# Nanobody mutations at the surface of a glutathione S-transferase-like protein

A surface that mixes charged side chains, nonpolar patches and exposed backbone poses a chemical trade-off: a binder must bury enough of it to hold on, while compensating the polar groups it takes away from water. Here a nanobody faces such a site, built from helices, strands and loops, on a bacterial glutathione S-transferase-like protein. All structures and binding effects below come from computation, and none has been measured in a laboratory.

Target, possibly one domain of the full protein: MSKQRLYHLCARDAWRAAASQGRYEGSALDRSDGFIHCSTLEQVEATANRFFAGRTDLVLLTINPARIDGDLRWEAAASRDGELFPHVYGVLPLEAVLSAETWQPDRDGLFRLSVTDDTPL

Starting nanobody: QVQLQESGGGLVQAGGSLRLSCAASGSISSNTVVGWYRQAPGKQRELVAVIYGNWIDYADSVKGRFTISRDNAKNTVYLQMDSLRPEDTAVYYCNAIMARGKVKNYWGQGTQVTVSS

Residues are numbered sequentially along each chain, without an antibody numbering scheme. Each variant is made from and compared with the baseline, the best design up to that point.

## CDR2 and the target's arginines

The first mutation is D to T at position 57, in the binder's CDR2. The aspartate packs against target R12 and forms salt bridges with R12 and R16, both helical residues. Bearing this substitution, the binder is predicted to bind much less strongly. No reliable pose emerges, so new contacts cannot be assigned. Threonine can hydrogen-bond but has no charge, which probably makes it a poor partner for the arginines.

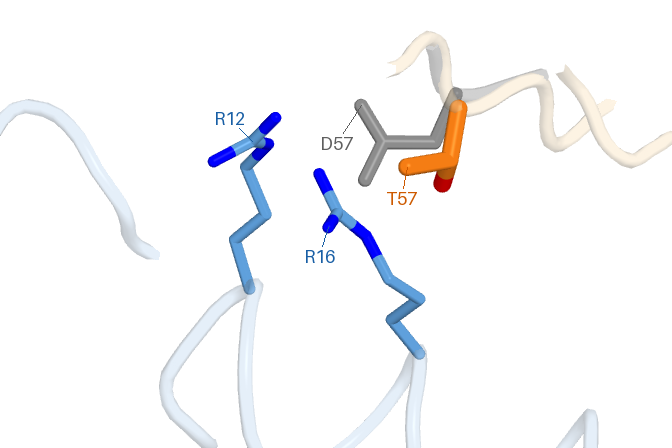
D to T at position 57, overlaid on the baseline pose near target R12 and R16, with the old side chain gray, the new one orange and target residues blue. Only one of the repeated predictions is pictured each time, with dashes for its possible hydrogen bonds; a bond that most other predictions lack is treated as absent in the text.

The next variant replaces the same salt-bridging aspartate, with D to R at position 57. In the modelling, this appears to compromise binding severely. The binder's placement is uncertain, and repulsion between the new positive charge and the target's arginines is a plausible cause.

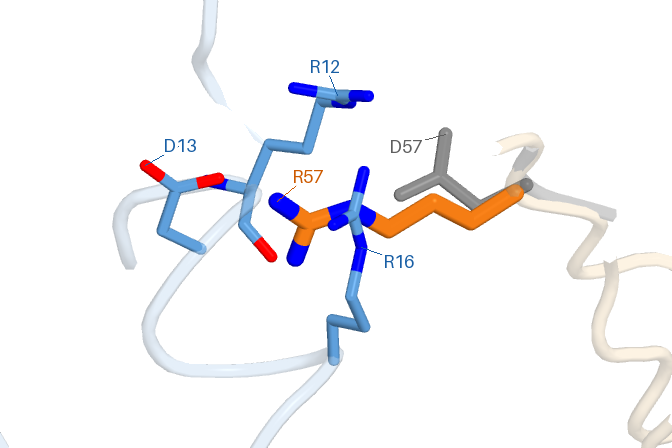
D to R at position 57, overlaid on the baseline pose, with target R12, D13 and R16.

D to N at position 57 exchanges the carboxylate facing target R12 and R16 for an amide. The predicted consequence is greatly weakened binding, without a well-defined complex. Because asparagine closely matches aspartate in size and shape, the missing charge is the likeliest explanation.

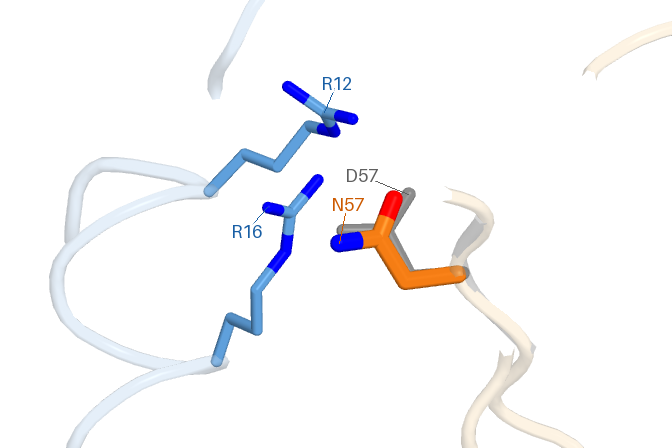
D to N at position 57, superimposed on the baseline pose beside target R12 and R16.

D to S at position 57 offers those arginines a small hydroxyl side chain in place of the acid. According to the prediction, this makes the binder far worse at holding the target. The pose is again unresolved. All four replacements remove the negative charge, suggesting that it anchors CDR2, and the starting design remains the baseline.

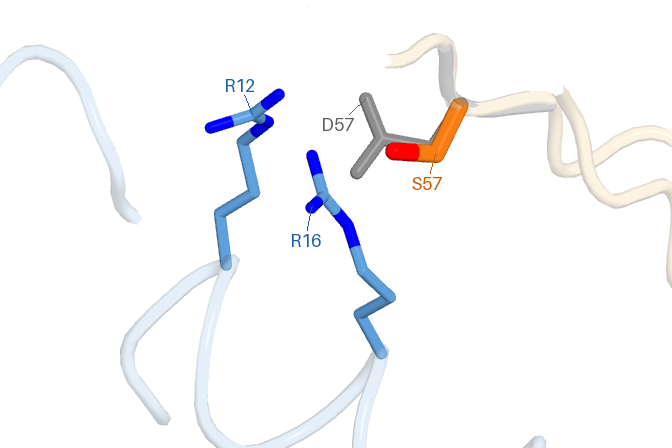
D to S at position 57, superimposed on the baseline pose beside target R12 and R16.

## CDR3 and the target surface around L94

R to W at position 100 alters a CDR3 arginine that only grazes target E95. With this substitution, the binder is expected to bind much less strongly, and the baseline stands. No dependable pose is found. The slight original contact does not explain so large a loss, although a bulky, neutral ring may suit this acidic neighborhood poorly.

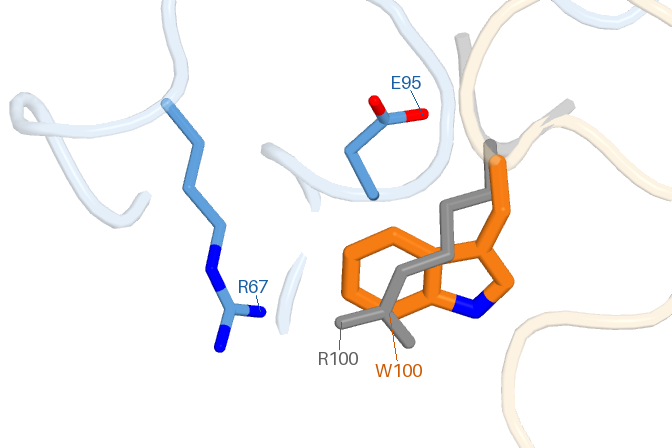
R to W at position 100, with target R67 and E95.

One variant combines Y to F at position 52, D to N at position 57, I to K at position 97 and R to Q at position 100. Binder Y52 packs on target W15 and hydrogen-bonds to the backbone of L94 and V97. Binder D57 pairs with the arginines, I97 rests on target S20, and R100 brushes target E95. In the calculation, the set appears to compromise binding severely and is not kept. No credible pose results. Asparagine at position 57 is already damaging alone, so little can be inferred about the other mutations.

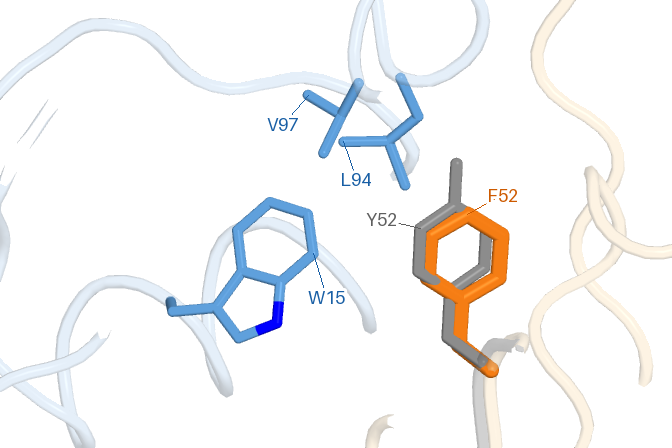
Y to F at position 52, overlaid on the baseline pose, with target W15, L94 and V97.

A to S at position 99 adds a hydroxyl to a CDR3 alanine that packs against G22 in a target loop. The computed consequence is strengthened binding, and this variant becomes the baseline. The serine packs on target L94 and hydrogen-bonds to its backbone. A small polar side chain probably suits this spot because it can engage exposed backbone while adding little bulk.

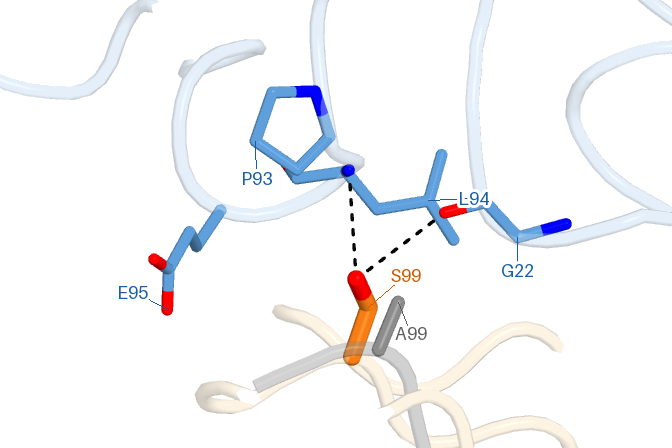
A to S at position 99, with target G22, P93, L94 and E95.

## The patch at target W15 and the flanking loops

Y to F at position 52, now made alone, removes the hydroxyl from the ring that packs on target W15 and hydrogen-bonds to the L94 and V97 backbone. According to the prediction, this makes the binder far better at holding the target, and the mutation joins the baseline. The phenylalanine packs against target W15, V97, S99 and A100. The tyrosine's hydrogen bonds are gone, as is the bond from binder S99 to the target L94 backbone. The ring may settle better into this largely nonpolar patch without a hydroxyl to accommodate, and the packing apparently outweighs the lost bonds.

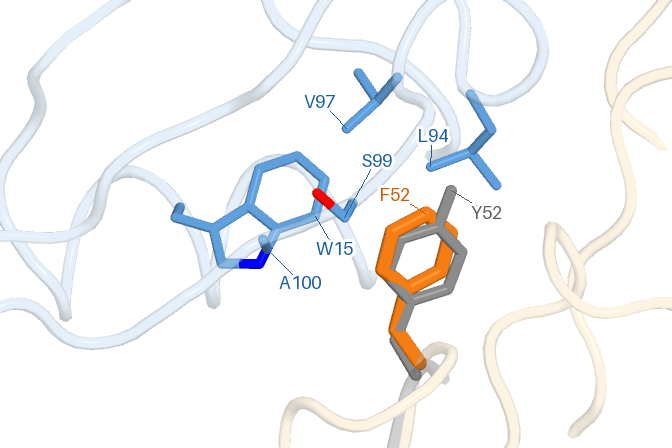
Y to F at position 52, with target W15, L94, V97, S99 and A100.

T to N at position 32 changes a CDR1 residue that has no consistent contact with the target. Bearing this substitution, the binder is predicted to bind less strongly, so the baseline is unchanged. The asparagine also makes no lasting contact, while binder S99 regains its hydrogen bond to the target L94 backbone. These contacts do not account for the decline.

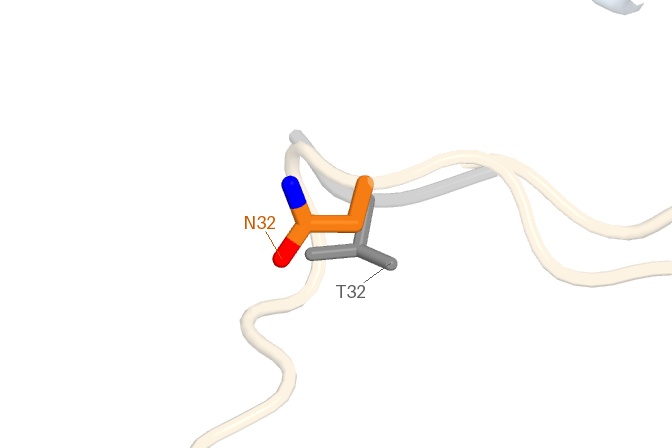
T to N at position 32, with no target residue near enough to be drawn.

Another variant carries V to A at position 33, F to Y at position 52, W to R at position 55 and G to N at position 101. In the baseline, binder V33 packs on target A19 and L94, F52 occupies the W15 patch, and W55 lies against target W15, R16 and A100. The backbone of binder G101 hydrogen-bonds to target E95. In the modelling, the combination appears to compromise binding greatly and is set aside. Its pose is uncertain. Restoring tyrosine reverses an earlier gain, and arginine at position 55 could repel target R16, but the effects cannot be separated.

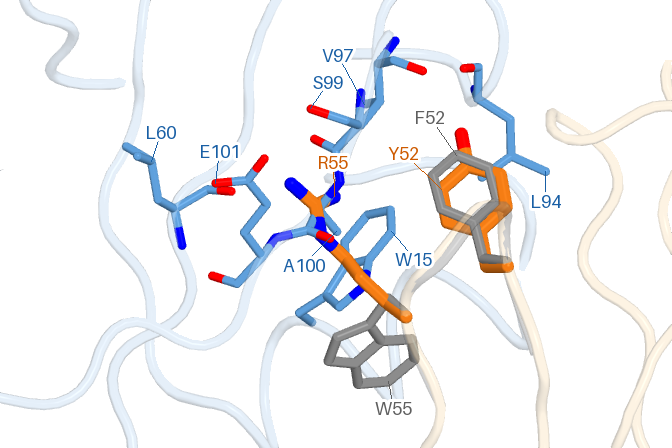
F to Y at position 52 and W to R at position 55, overlaid on the baseline pose, with target W15, L60, L94, V97, S99, A100 and E101.

F to L at position 52 puts a smaller, aliphatic side chain in place of the ring contacting target W15, V97, S99 and A100. The predicted consequence is sharply weakened binding, and phenylalanine stays. Leucine reaches only W15. Binder V33 also loses its packing on target L94, and binder D57 its packing on the arginines. Hydrophobicity alone seems insufficient: the ring probably fills the patch and helps seat neighboring residues.

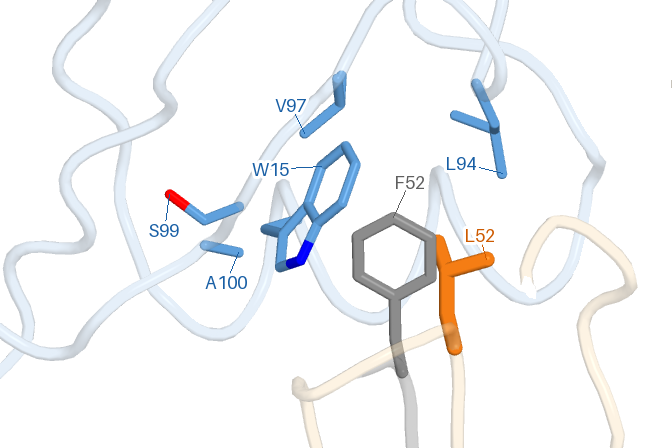
F to L at position 52, with target W15, L94, V97, S99 and A100.

F to P at position 52 is next combined with W to H at position 55, Y to D at position 58 and G to N at position 101. Binder F52 and W55 both pack on target W15 and A100, Y58 lightly contacts target R12 and R16, and the G101 backbone bonds to target E95. According to the prediction, these mutations make the binder far worse at holding the target, and none is retained. The complex is poorly defined. Shrinking both aromatic side chains likely removes much of the packing, though no single mutation can be blamed.

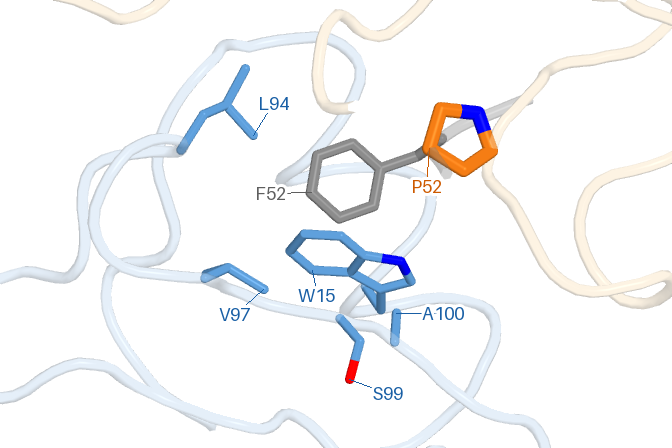
F to P at position 52, superimposed on the baseline pose, with target W15, L94, V97, S99 and A100.

A further variant makes V to A at position 33, D to N at position 57, S to G at position 99 and G to S at position 101. Binder V33 and S99 both touch target L94, D57 pairs with the arginines, and the G101 backbone bonds to target E95. With these substitutions, the binder is expected to bind much less strongly, leaving the baseline in place. No trustworthy pose is obtained. Losing the charge at position 57 may be sufficient cause, as it appears to be in the starting design.

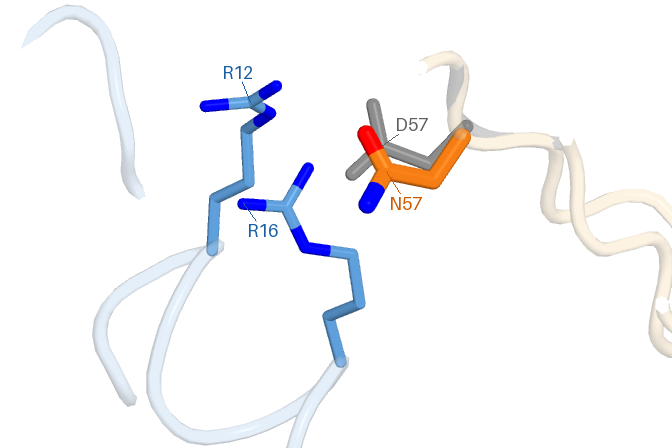
D to N at position 57, overlaid on the baseline pose, with target R12 and R16.

N to Y at position 31 accompanies D to E at position 57, S to N at position 99 and G to T at position 101. Binder N31 skims target L94 and E95, D57 bridges the arginines, S99 packs on target L94, and the G101 backbone bonds to target E95. In the calculation, this set appears to compromise binding severely and is not adopted.

The new contacts are nevertheless extensive. Binder Y31 packs on target E95, V97 and L98, and E57 keeps the salt bridges. Binder N99 packs on target G22, P93 and L94 and hydrogen-bonds to the G22 backbone. Binder R100 gains packing and a salt bridge with target E95, while T101 makes no stable contact. The contacts leave the loss unexplained, and a larger interface is evidently not always favored.

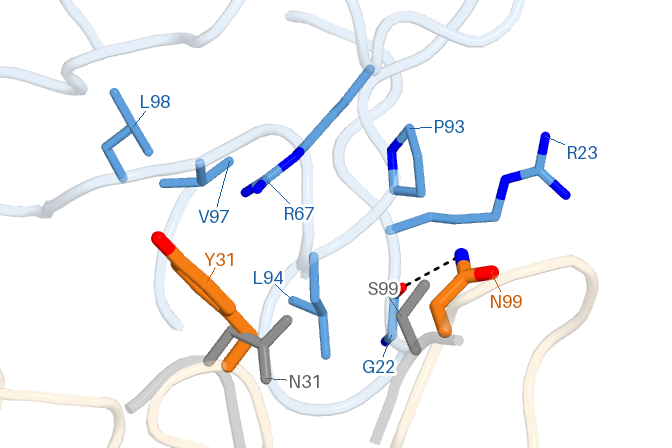
S to N at position 99 and N to Y at position 31, with target G22, R23, R67, P93, L94, V97 and L98.

F to W at position 52 enlarges the ring lying against target W15, V97, S99 and A100. The computed consequence is greatly weakened binding, so the baseline keeps phenylalanine. Tryptophan touches the same residues, which leaves the cause unclear. Together with the leucine and tyrosine results, this suggests a patch that is selective for both size and polarity.

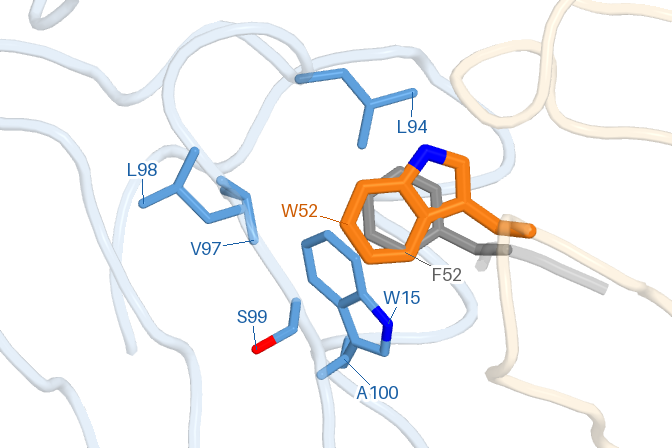
F to W at position 52, with target W15, L94, V97, L98, S99 and A100.

## The rim near target E95 and the helix at A19

G to I at position 101 adds a branched, nonpolar side chain where the binder's backbone hydrogen-bonds to target E95. According to the prediction, this makes the binder far worse at holding the target, and the baseline stands. The isoleucine has no persistent contact, although binder S99 gains a hydrogen bond to the target G22 backbone. Branching close to the main chain may disfavor the shape this loop needs.

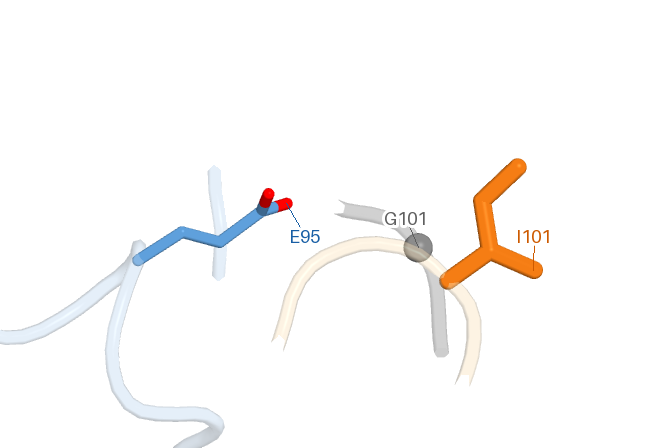
G to I at position 101, with target E95.

N to I at position 31 is combined with T to N at position 32, V to I at position 50 and G to K at position 101. Binder N31 marginally contacts target L94 and E95, T32 has no regular partner, V50 grazes target R16, and the G101 backbone bonds to target E95. Bearing these substitutions, the binder is predicted to bind more strongly, and all four enter the baseline.

Binder I31 makes no stable contact, N32 packs on target L94, and I50 packs on target A19 and S20. Binder K101 lightly touches target D69, P93 and E95. Binder I97 and S99 gain packing on target G22, and S99 hydrogen-bonds to its backbone. The larger side chain at position 50 may fill space against the helix, and an unbranched, positive lysine may suit the acidic rim, but neither is tested alone. Asparagine at position 32, unfavorable by itself, is either helped by its new context or outweighed.

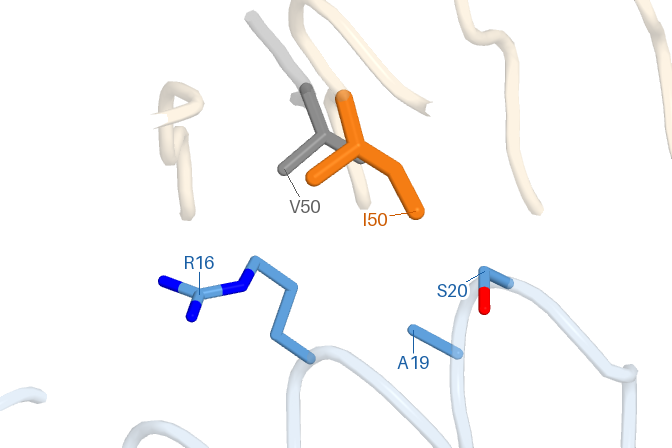
V to I at position 50, with target R16, A19 and S20.

## The assembled interface

This last variant is the best overall. It is predicted to bind far better than the starting nanobody, in a confidently modelled pose, and it differs from the start at I31, N32, I50, F52, S99 and K101.

Final nanobody: QVQLQESGGGLVQAGGSLRLSCAASGSISSINVVGWYRQAPGKQRELVAIIFGNWIDYADSVKGRFTISRDNAKNTVYLQMDSLRPEDTAVYYCNAIMSRKKVKNYWGQGTQVTVSS

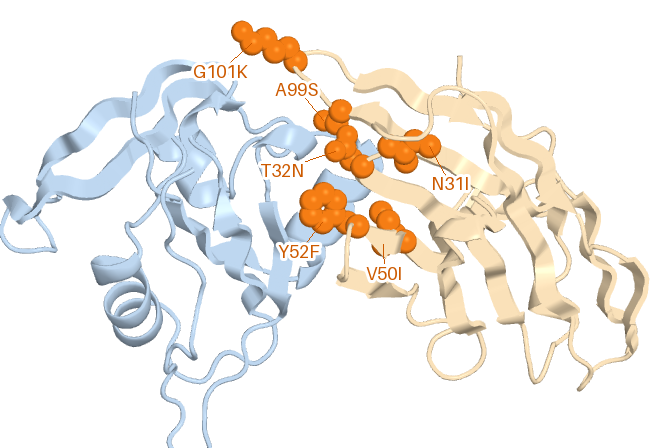
The whole final complex, with the target pale blue, the binder pale orange and side chains that differ from the start shown as orange spheres.

The predictions favor a binder with a negative charge facing target R12 and R16 and a plain aromatic ring against target W15, V97, S99 and A100. Aspartate at binder position 57 and phenylalanine at position 52 meet these needs. Glutamate at 57 preserves the salt bridges but appears only in an unfavorable combination.

Around these anchors, the models favor a small hydrogen-bonding residue at binder position 99, where serine engages the backbone of target G22 and L94. Arginine at position 100 forms a salt bridge with target E95 in the final complex. Nonpolar packing from binder V33, L47, I50, W55, I97 and V103 completes the interface, although none of these positions is probed individually.

The predictions argue against a neutral or positive residue at binder position 57, leucine, tyrosine or tryptophan at 52, tryptophan at 100 and isoleucine at 101. They also caution against choosing mutations simply for adding contacts or hydrogen bonds, since a close fit and complementary charge appear to matter more at this site.